Student: An arginine on one of the target's helices stands out, ringed by side chains from the starting minibinder. The target is a transcription regulator from Haloarcula.

Target sequence: MTKESDALCATEKEIMHATHRALVNSGYAALSISRIADELDKAKSTIYHYYDSKDALLLQFLRFTVDRFEATINTSIGDDPKEDLNHIIRTLLPSQLTEEKRQLYCVLVTLSPQALERAIFREQFTEIDTRLATIIEKTVRRGVEADVFRDVDPTHAAEHILATIKGTMYGRLTTNREAATAAAKASLFSYIDSHLVS

Starting binder: SKKEKEQEKVQKKLEKKMEKKAKALEKKIKHSNASNNELYDELVFLENQLDEAIFMQAGVLDEKTSEELNELANKYLKKLRKEIKKR

Backbone model:
């Protein structure tokens, strides 16, 4: 049941909000359909009508989160492509994580190995990555067209930036190498200043 | 109605929270020697906090009120972003 966020029915939106509350209140490790149903004040069967499993629900929740991110970016970006690109990077690679963001990234990391063997997971992660890469690519393209950035390939720049963000966040969540996150982020801003800015 | 009164109470609480947090960051922007990079990071953290606070209240807030609160949050965030840029 793949939909854009505006296409979700009222009950599906309620399930997404209940999932968010359950995730923030209990964390990923304790998350269950029962916990989500409690937040929703409805039977588990209501949830199972829409989603075959917790993992299927969480995939839709990740997509819902990307929809929220896109909406936020669209209201925040303006006429300055460099400032917009920096803002997108700071949003995707924050110095400080809220509990919601920490748990969201935990969901992402924990579900991603299923994409190795299961086509439906691979398809959904492909869509998420493509949407994120497209946001970055469009911002770089605006900068190239405005002569704010040098005449670089926007797709190459976007893939470089996204790969750095994804690798850094994975390491941030799976290791105790705090300084490495800051170093990678600084390196990314240096790349922008030295390779993109005219 | 009782639902409208509860929504109004939550809305006012969120508006006060937004104003308090925005003013605290504004004071830091104007009166500290923090780097612009640090302040931009704090702005993103504030953006996340405000978005989460509104989203947590979706069962109480109707969609129109949530949109109004998000618009108000965005106004504060845009003002703060411009103030960092002026430094």
């Amino acid at each position: 049941m793949t939909k854009e966020s505006d296409a979700l029915c009222a009950t599906e939106k309620e399930i997404m909000h209940a999932t968010h509350r359950a995730l923030v209140n209990s964390g990923y490790a304790a998350l269950s359909i029962s916990r989500i149903a409690d937040e929703l004040d409805k039977a588990k069967s209501t949830i199972y009508h829409y989603y075959d499993s917790k993992d299927a629900l969480l995939l839709q929740f990740l997509r819902f989160t990307v929809d929220r991110f896109e909406a936020t970016i669209n209201t925040s970006i303006g006429d300055d492509p460099k400032e917009d690109l920096n803002h997108i990077i700071r949003t995707l690679l924050p110095s400080q994580l809220t509990e919601e963001k920490r748990q969201l990234y935990c969901v992402l990391v924990t579900l991603s190995p299923q994409a190795l063997e299961r086509a439906i997971f691979r398809e959904q992660f492909t869509e998420i990555d493509t949407r994120l890469a497209t946001i970055i690519e469009k911002t770089v393209r605006r900068g190239v067209e405005a002569d704010v950035f040098r005449d670089v390939d926007p797709t190459h720049a976007a893939e470089h930036i996204l790969a750095t963000i994804k690798g850094t966040m994975y390491g941030r969540l799976t290791t105790n190498r705090e300084a490495a996150t800051a170093a990678a982020k600084a390196s990314l801003f240096s790349y922008i200043d030295s390779h993109l800015v005219s | 109605s009782k639902k409208e009164k509860e929504q109004e109470k939550v809305q006012k609480k969120l508006e006060k929270k937004m104003e308090k947090k925005a003013k605290a960051l504004e004071k830091k922007i104007k009166h500290s020697n923090a780097s612009n990079n640090e302040l931009y990071d704090e702005l993103v953290f504030l953006e996340n906090q405000l978005d989460e606070a509104i989203f947590m209240q979706a069962g109480v807030l109707d969609e129109k009120t949530s949109e109004e609160l998000n618009e108000l949050a965005n106004k504060y965030l845009k003002k703060l972003r411009k103030e960092i840029k002026k430094r």

Tutor: That is the target's R90, met by N37, Y40, D41 and V44 on the binder's second helix. The structures here are computed models, so every effect on binding is a prediction too. Each variant is compared with the template, the best design so far.

Student: Take F to Y at binder position 45 and A to V at 58. F45, in the second helix, rests on target Q96 and T98; A58, in a loop, touches target H17. Tell me whether the binder fares better or worse.

Tutor: Better, by prediction, so this becomes the template. Both keep their partners, and binder M56 now also reaches target V24. Valine may cover H17 more fully, while tyrosine preserves the ring, but their contributions can't be separated.

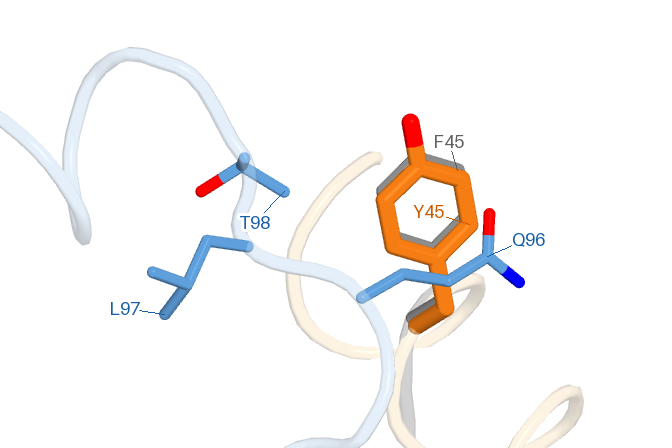
F to Y at 45 beside target Q96, L97 and T98, with the old side chain gray, the new one orange and the target's residues blue. In every panel, a dashed line is a polar contact in that particular model; the text goes by what most predictions agree on, which may be fewer bonds.

Student: Consider E to D at 52 and K to N at 85. E52, in the second helix, hydrogen-bonds to target T98 and pairs with K101, despite the like-charged E100 nearby. K85, in the third helix, pairs with target D80 and E83. Is affinity intact?

Tutor: No, predicted affinity drops. D52 bonds to target H20 and stays beside E100, while N85 only hydrogen-bonds to E83. Losing salt bridges at both positions is the likely cost.

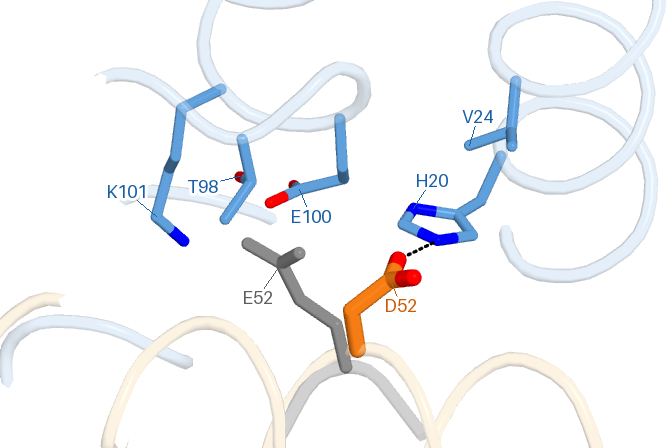
E to D at 52, with target H20, T98, E100 and K101.

Student: Would E to D at 52, with D to E at 41, make a stronger or weaker candidate? D41 bridges target R90 and K185 and bonds to S95.

Tutor: Weaker, the models suggest. E41 keeps those partners, but D52 again gives up T98 and K101. Aspartate may be too short to reach them, though an effect from 41 can't be excluded.

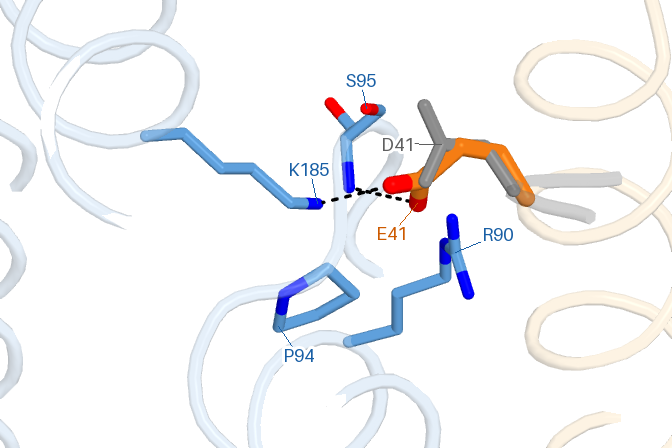
D to E at 41, with target R90, P94, S95 and K185.

Student: Combine D to E at 41, Q to R at 49, V to Y at 58 and R to E at 81. On the target, D41 holds R90 and K185, Q49 grazes T98, V58 touches H17, and the third helix's R81 bonds to E83's backbone. Better or worse?

Tutor: Far worse in the prediction, and the template stays. No reliable bound arrangement emerges, so there are no contacts to read. Putting an acid near the target's acidic E83 is one suspect among these replacements.

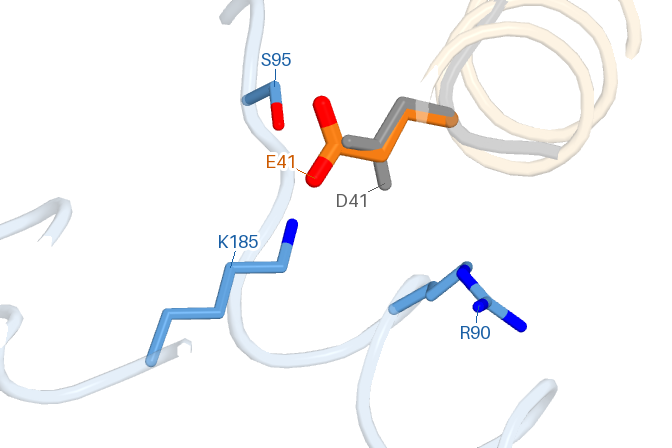
D to E at 41, laid onto the template's pose, with target R90, S95 and K185.

Student: Does affinity survive E to L at 52 and F to V at 55? E52 has its links to target T98 and K101; F55, late in the second helix, lies against target H17, H20, F64 and R68.

Tutor: No, it is predicted to fall. L52 touches only E100, and V55 only H20. Leucine can't make the polar links, and valine probably leaves empty space where the ring was.

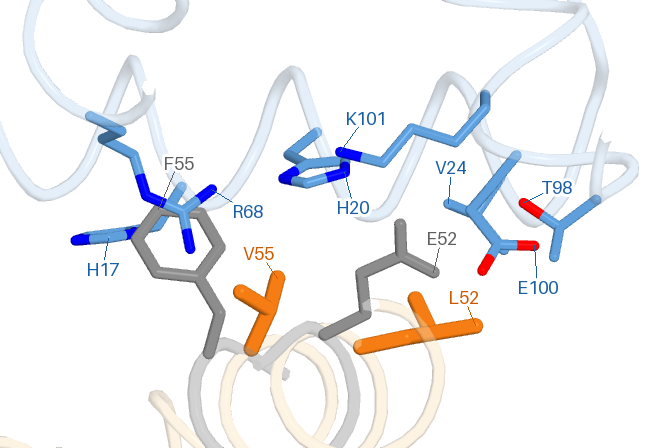
F to V at 55 and E to L at 52, with target H17, H20, R68, E100 and K101.

Student: Stronger or weaker with Y to W at 45 and M to L at 56? Y45 sits on target Q96 and T98, and M56 on target H20, R21 and V24.

Tutor: Weaker, as modelled. Both replacements keep the same partners, so their own contacts don't explain it. Binder E52 does trade T98 and K101 for the backbone of target E100, perhaps reflecting a shifted fit.

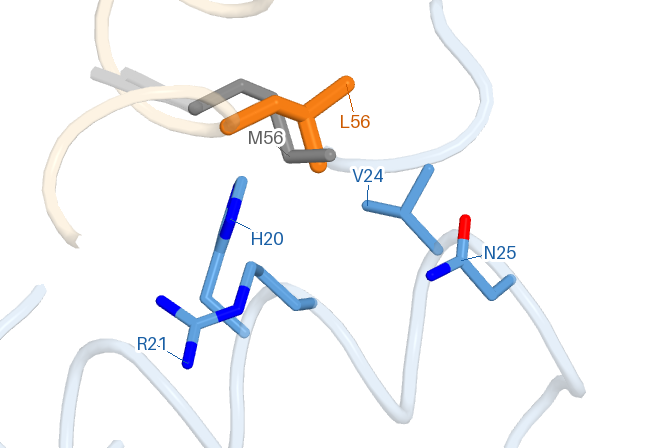
M to L at 56, with target H20, R21, V24 and N25.

Student: Take N to Q at 48, D to E at 51, N to I at 74 and K to R at 85. On the target, N48 brushes T98 and K101, D51 pairs with R68, N74 skims T75, and K85 pairs with D80 and E83. Tell me how binding compares.

Tutor: It is predicted to be better, and all four enter the template. Q48 bonds to the backbone of target T91, E51 keeps R68, I74 settles on T75, and R85 pairs with E83. Longer reach from the second helix and a nonpolar contact from the third may both help, but neither is isolated.

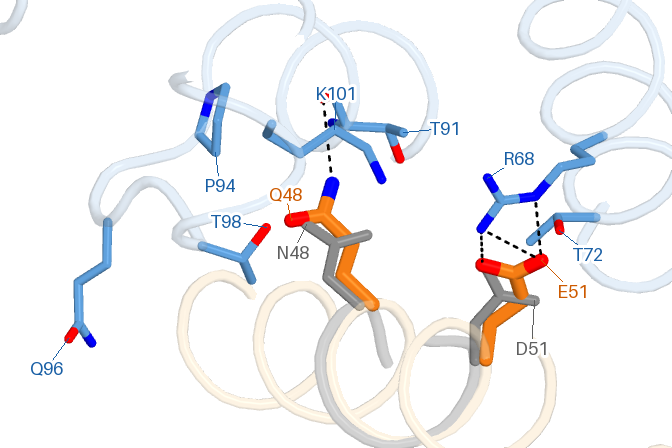
N to Q at 48 and D to E at 51, with target R68, T72, T91 and K101.

Student: Do E to T at 52 and V to I at 60 leave affinity intact? E52 still engages target T98 and K101; V60, in the loop, has no lasting contact.

Tutor: No, computed affinity drops sharply. T52 bonds to target E100 but loses those partners, and I60 stays unengaged. Binder E47 also loses target T72 and S76, so the helix may sit differently.

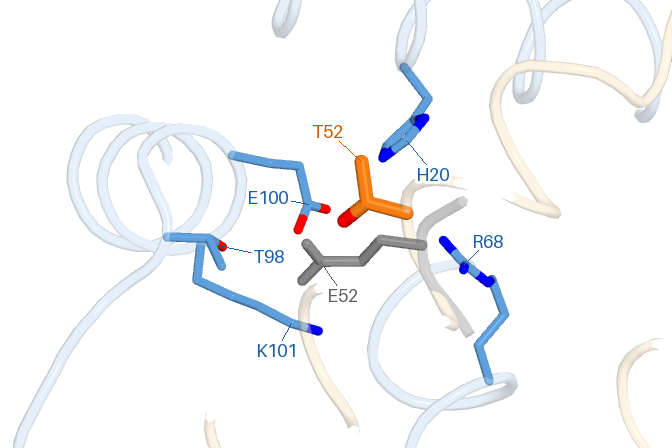
E to T at 52, with target H20, T98, E100 and K101.

Student: Pair that same E to T at 52 with Q to N at 7, a first-helix position without steady target contact. Stronger or weaker?

Tutor: Much weaker, by prediction. N7 stays clear of the target, and T52 again contacts only E100. Two large losses with different noncontacting companions point toward position 52. Removing the like charge beside E100 apparently doesn't repay the loss of glutamate's reach and bonding.

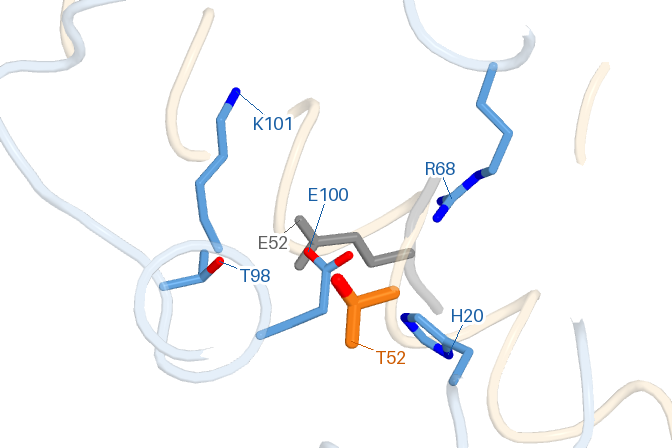
E to T at 52, with target R68, T98, E100 and K101.

Student: Now E to T at 52 comes with F to Y at 55, whose ring contacts target H17, H20, F64 and R68. Better or worse?

Tutor: Worse, the models say. T52 merely rests on E100, Y55 loses F64, and binder D41 loses its salt bridge to target R90. Threonine is again a likely cause, leaving tyrosine's effect unclear.

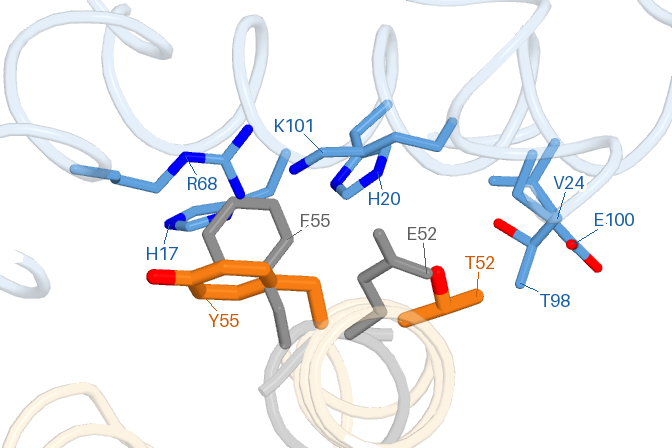
F to Y at 55 and E to T at 52, with target H17, H20, R68 and E100.

Student: Keep F to Y at 55, replacing that same ring, and combine it with L to D at 43, a second-helix residue with no stable target contact. Does affinity hold?

Tutor: Predicted affinity actually rises, making this the template. D43 finds no steady partner, and Y55 touches only R68, so their own contacts don't account for it. Elsewhere, binder Y40 bonds to target E83, and binder E51 gains target T72 and K101. Those polar links may outweigh the lost packing.

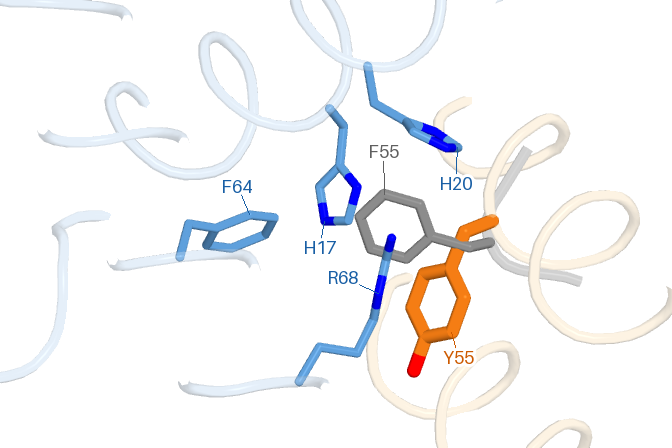
F to Y at 55, with target H17, H20, F64 and R68.

Student: Consider E to L at 52, Y to R at 55, I to V at 74 and K to T at 75. On the target, E52 now bonds to E100's backbone, Y55 leans on R68, I74 covers T72, T75 and S76, and K75 touches T75. Stronger or weaker?

Tutor: Weaker, in the models. L52 loses the backbone bond, V74 loses T72, and the threonine at 75 disengages. R55 touches target H20 but puts positive charge near R68, plausibly adding repulsion to the lost contacts.

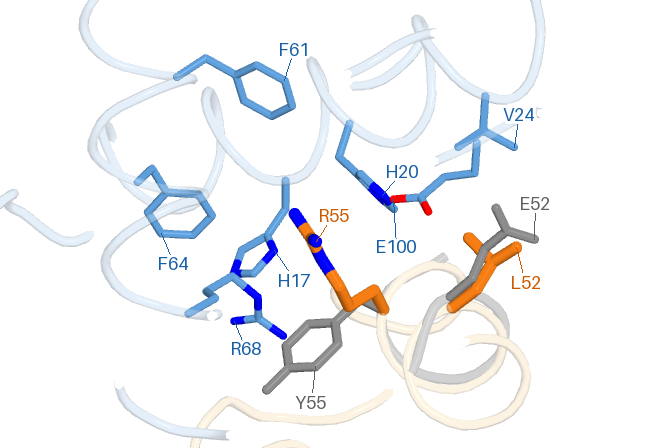
E to L at 52 and Y to R at 55, with target H20, R68 and E100.

Student: Tell me about M to R at 56 with R to L at 81. M56 covers target H20, R21 and V24; R81 bonds to target S76's backbone and lies against H87.

Tutor: Predicted binding is far worse, with no dependable placement of the binder. General chemistry suggests that arginine fits poorly beside R21 and V24, and leucine's side chain cannot donate a hydrogen bond.

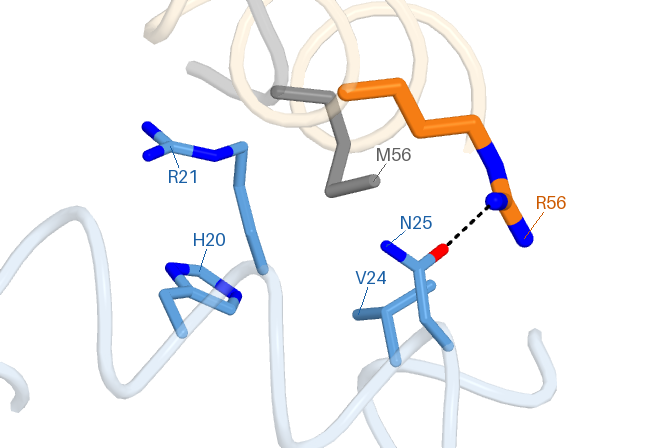
M to R at 56, with target H20, R21, V24 and N25.

Student: Is affinity intact after Q to R at 11, Y to K at 40, E to P at 52 and Y to F at 55? Q11 has no steady partner, Y40 contacts target E83 and R90, E52 holds target E100's backbone, and Y55 touches target R68.

Tutor: No, it is expected to fall steeply, and the complex can't be modelled with confidence. Proline could disrupt the second helix, and lysine could repel R90, but neither is tested alone.

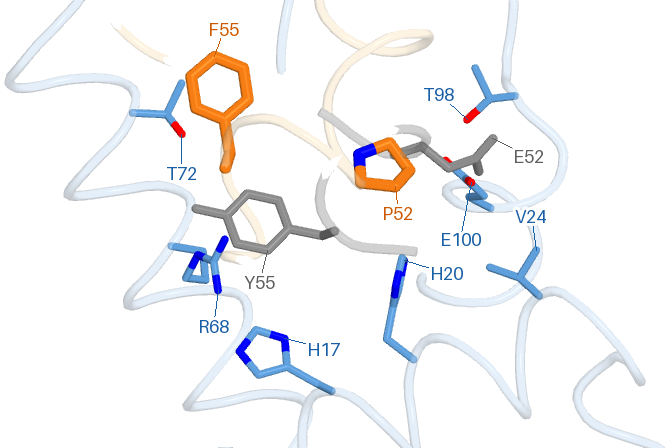
E to P at 52 and Y to F at 55, with target H20, R68 and E100.

Student: Would Y to F at 55 with M to R at 56 be stronger or weaker? Y55 touches target R68, and M56 the patch around target V24.

Tutor: Weaker, by prediction. F55 regains H17, H20 and F64, but R56 abandons its patch to pair with target E100, and binder N37 and D41 lose their bonds to R90. The new salt bridge seems insufficient compensation. R56 permits a modelled complex here, hinting that leucine at 81 contributed to the larger loss earlier.

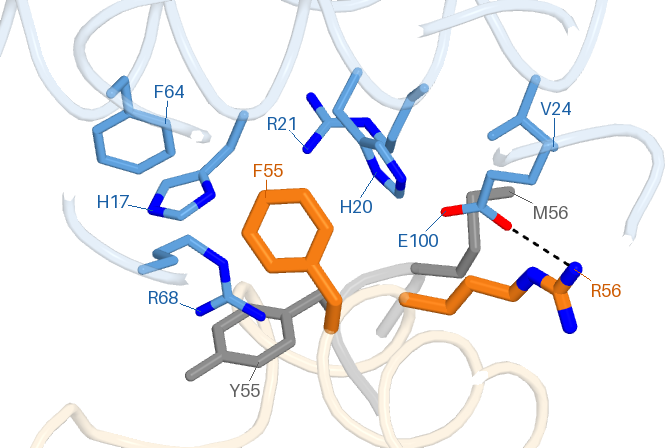
Y to F at 55 and M to R at 56, with target H20, R21, V24, R68 and E100.

Student: Take E to N at 47, Y to N at 55, V to Y at 58 and R to Y at 81. On the target, E47 grazes T72, S76 and H87, Y55 touches R68, V58 contacts H17 and R21, and R81 holds S76 and H87. Better or worse?

Tutor: Far worse, as computed. N47 loses contact, while N55 bonds to target R68 and E100, Y58 adds E14, and Y81 bonds to E83. However, binder D41's bridge to R90 disappears, as do the bonds from Q48 to target T91 and E51 to target T72. The new contacts may come at the expense of the overall fit.

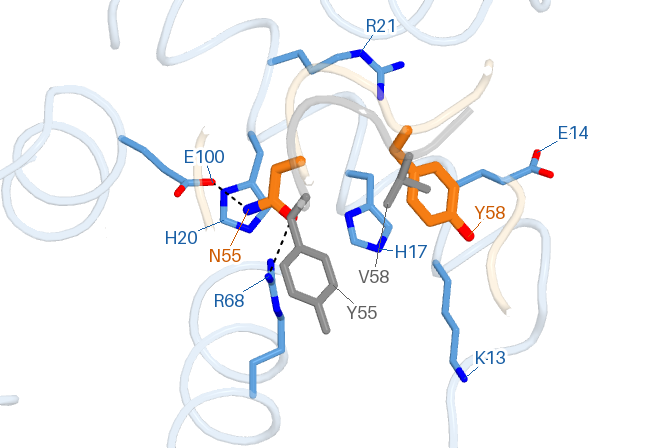
Y to N at 55 and V to Y at 58, with target E14, H17, R21, R68 and E100.

Student: Which design comes out best overall?

Tutor: The template carrying D43, Y45, Q48, E51, Y55, V58, I74 and R85. It is predicted to bind far better than the start, with a confidently modelled interface.

Its sequence is: SKKEKEQEKVQKKLEKKMEKKAKALEKKIKHSNASNNELYDEDVYLEQQLEEAIYMQVGVLDEKTSEELNELAIKYLKKLRKEIRKR

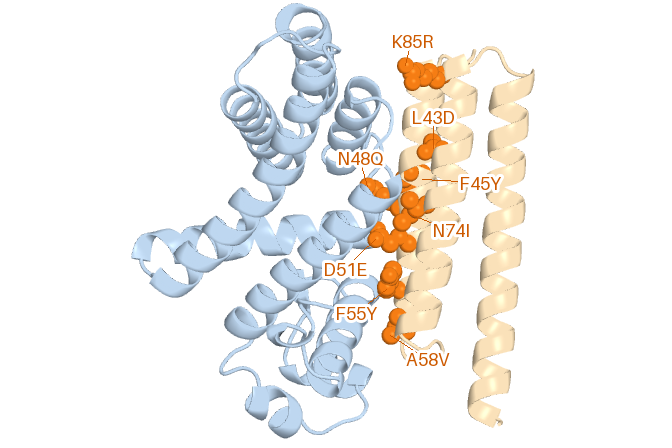
The whole final complex, with the target pale blue, the binder pale orange and side chains that differ from the start as orange spheres.

Student: What does this target want from a binder?

Tutor: The predictions favor a second helix that surrounds target R90 with N37, Y40, an acid at 41 and V44, then lays a ring at 45 on target Q96 and T98. Long polar side chains suit the middle: Q48 for target T91's backbone, E51 for target T72 and K101, and E52 for the loop around target T98 and E100. Beyond them, the models favor an aromatic at 55 against target R68, methionine at 56 on target H20, R21 and V24, and valine at 58 on target H17.

On the third helix, they favor I74 on target T75, R81 by target S76 and H87, and basic residues at 78, 82 and 85 facing target D79, D80 and E83.

They argue against shortening E52 or making it nonpolar, removing the ring at 55, placing arginine at 56, and replacing R81. Every variant altering 52 or 81 is predicted to bind worse, although each also carries other replacements.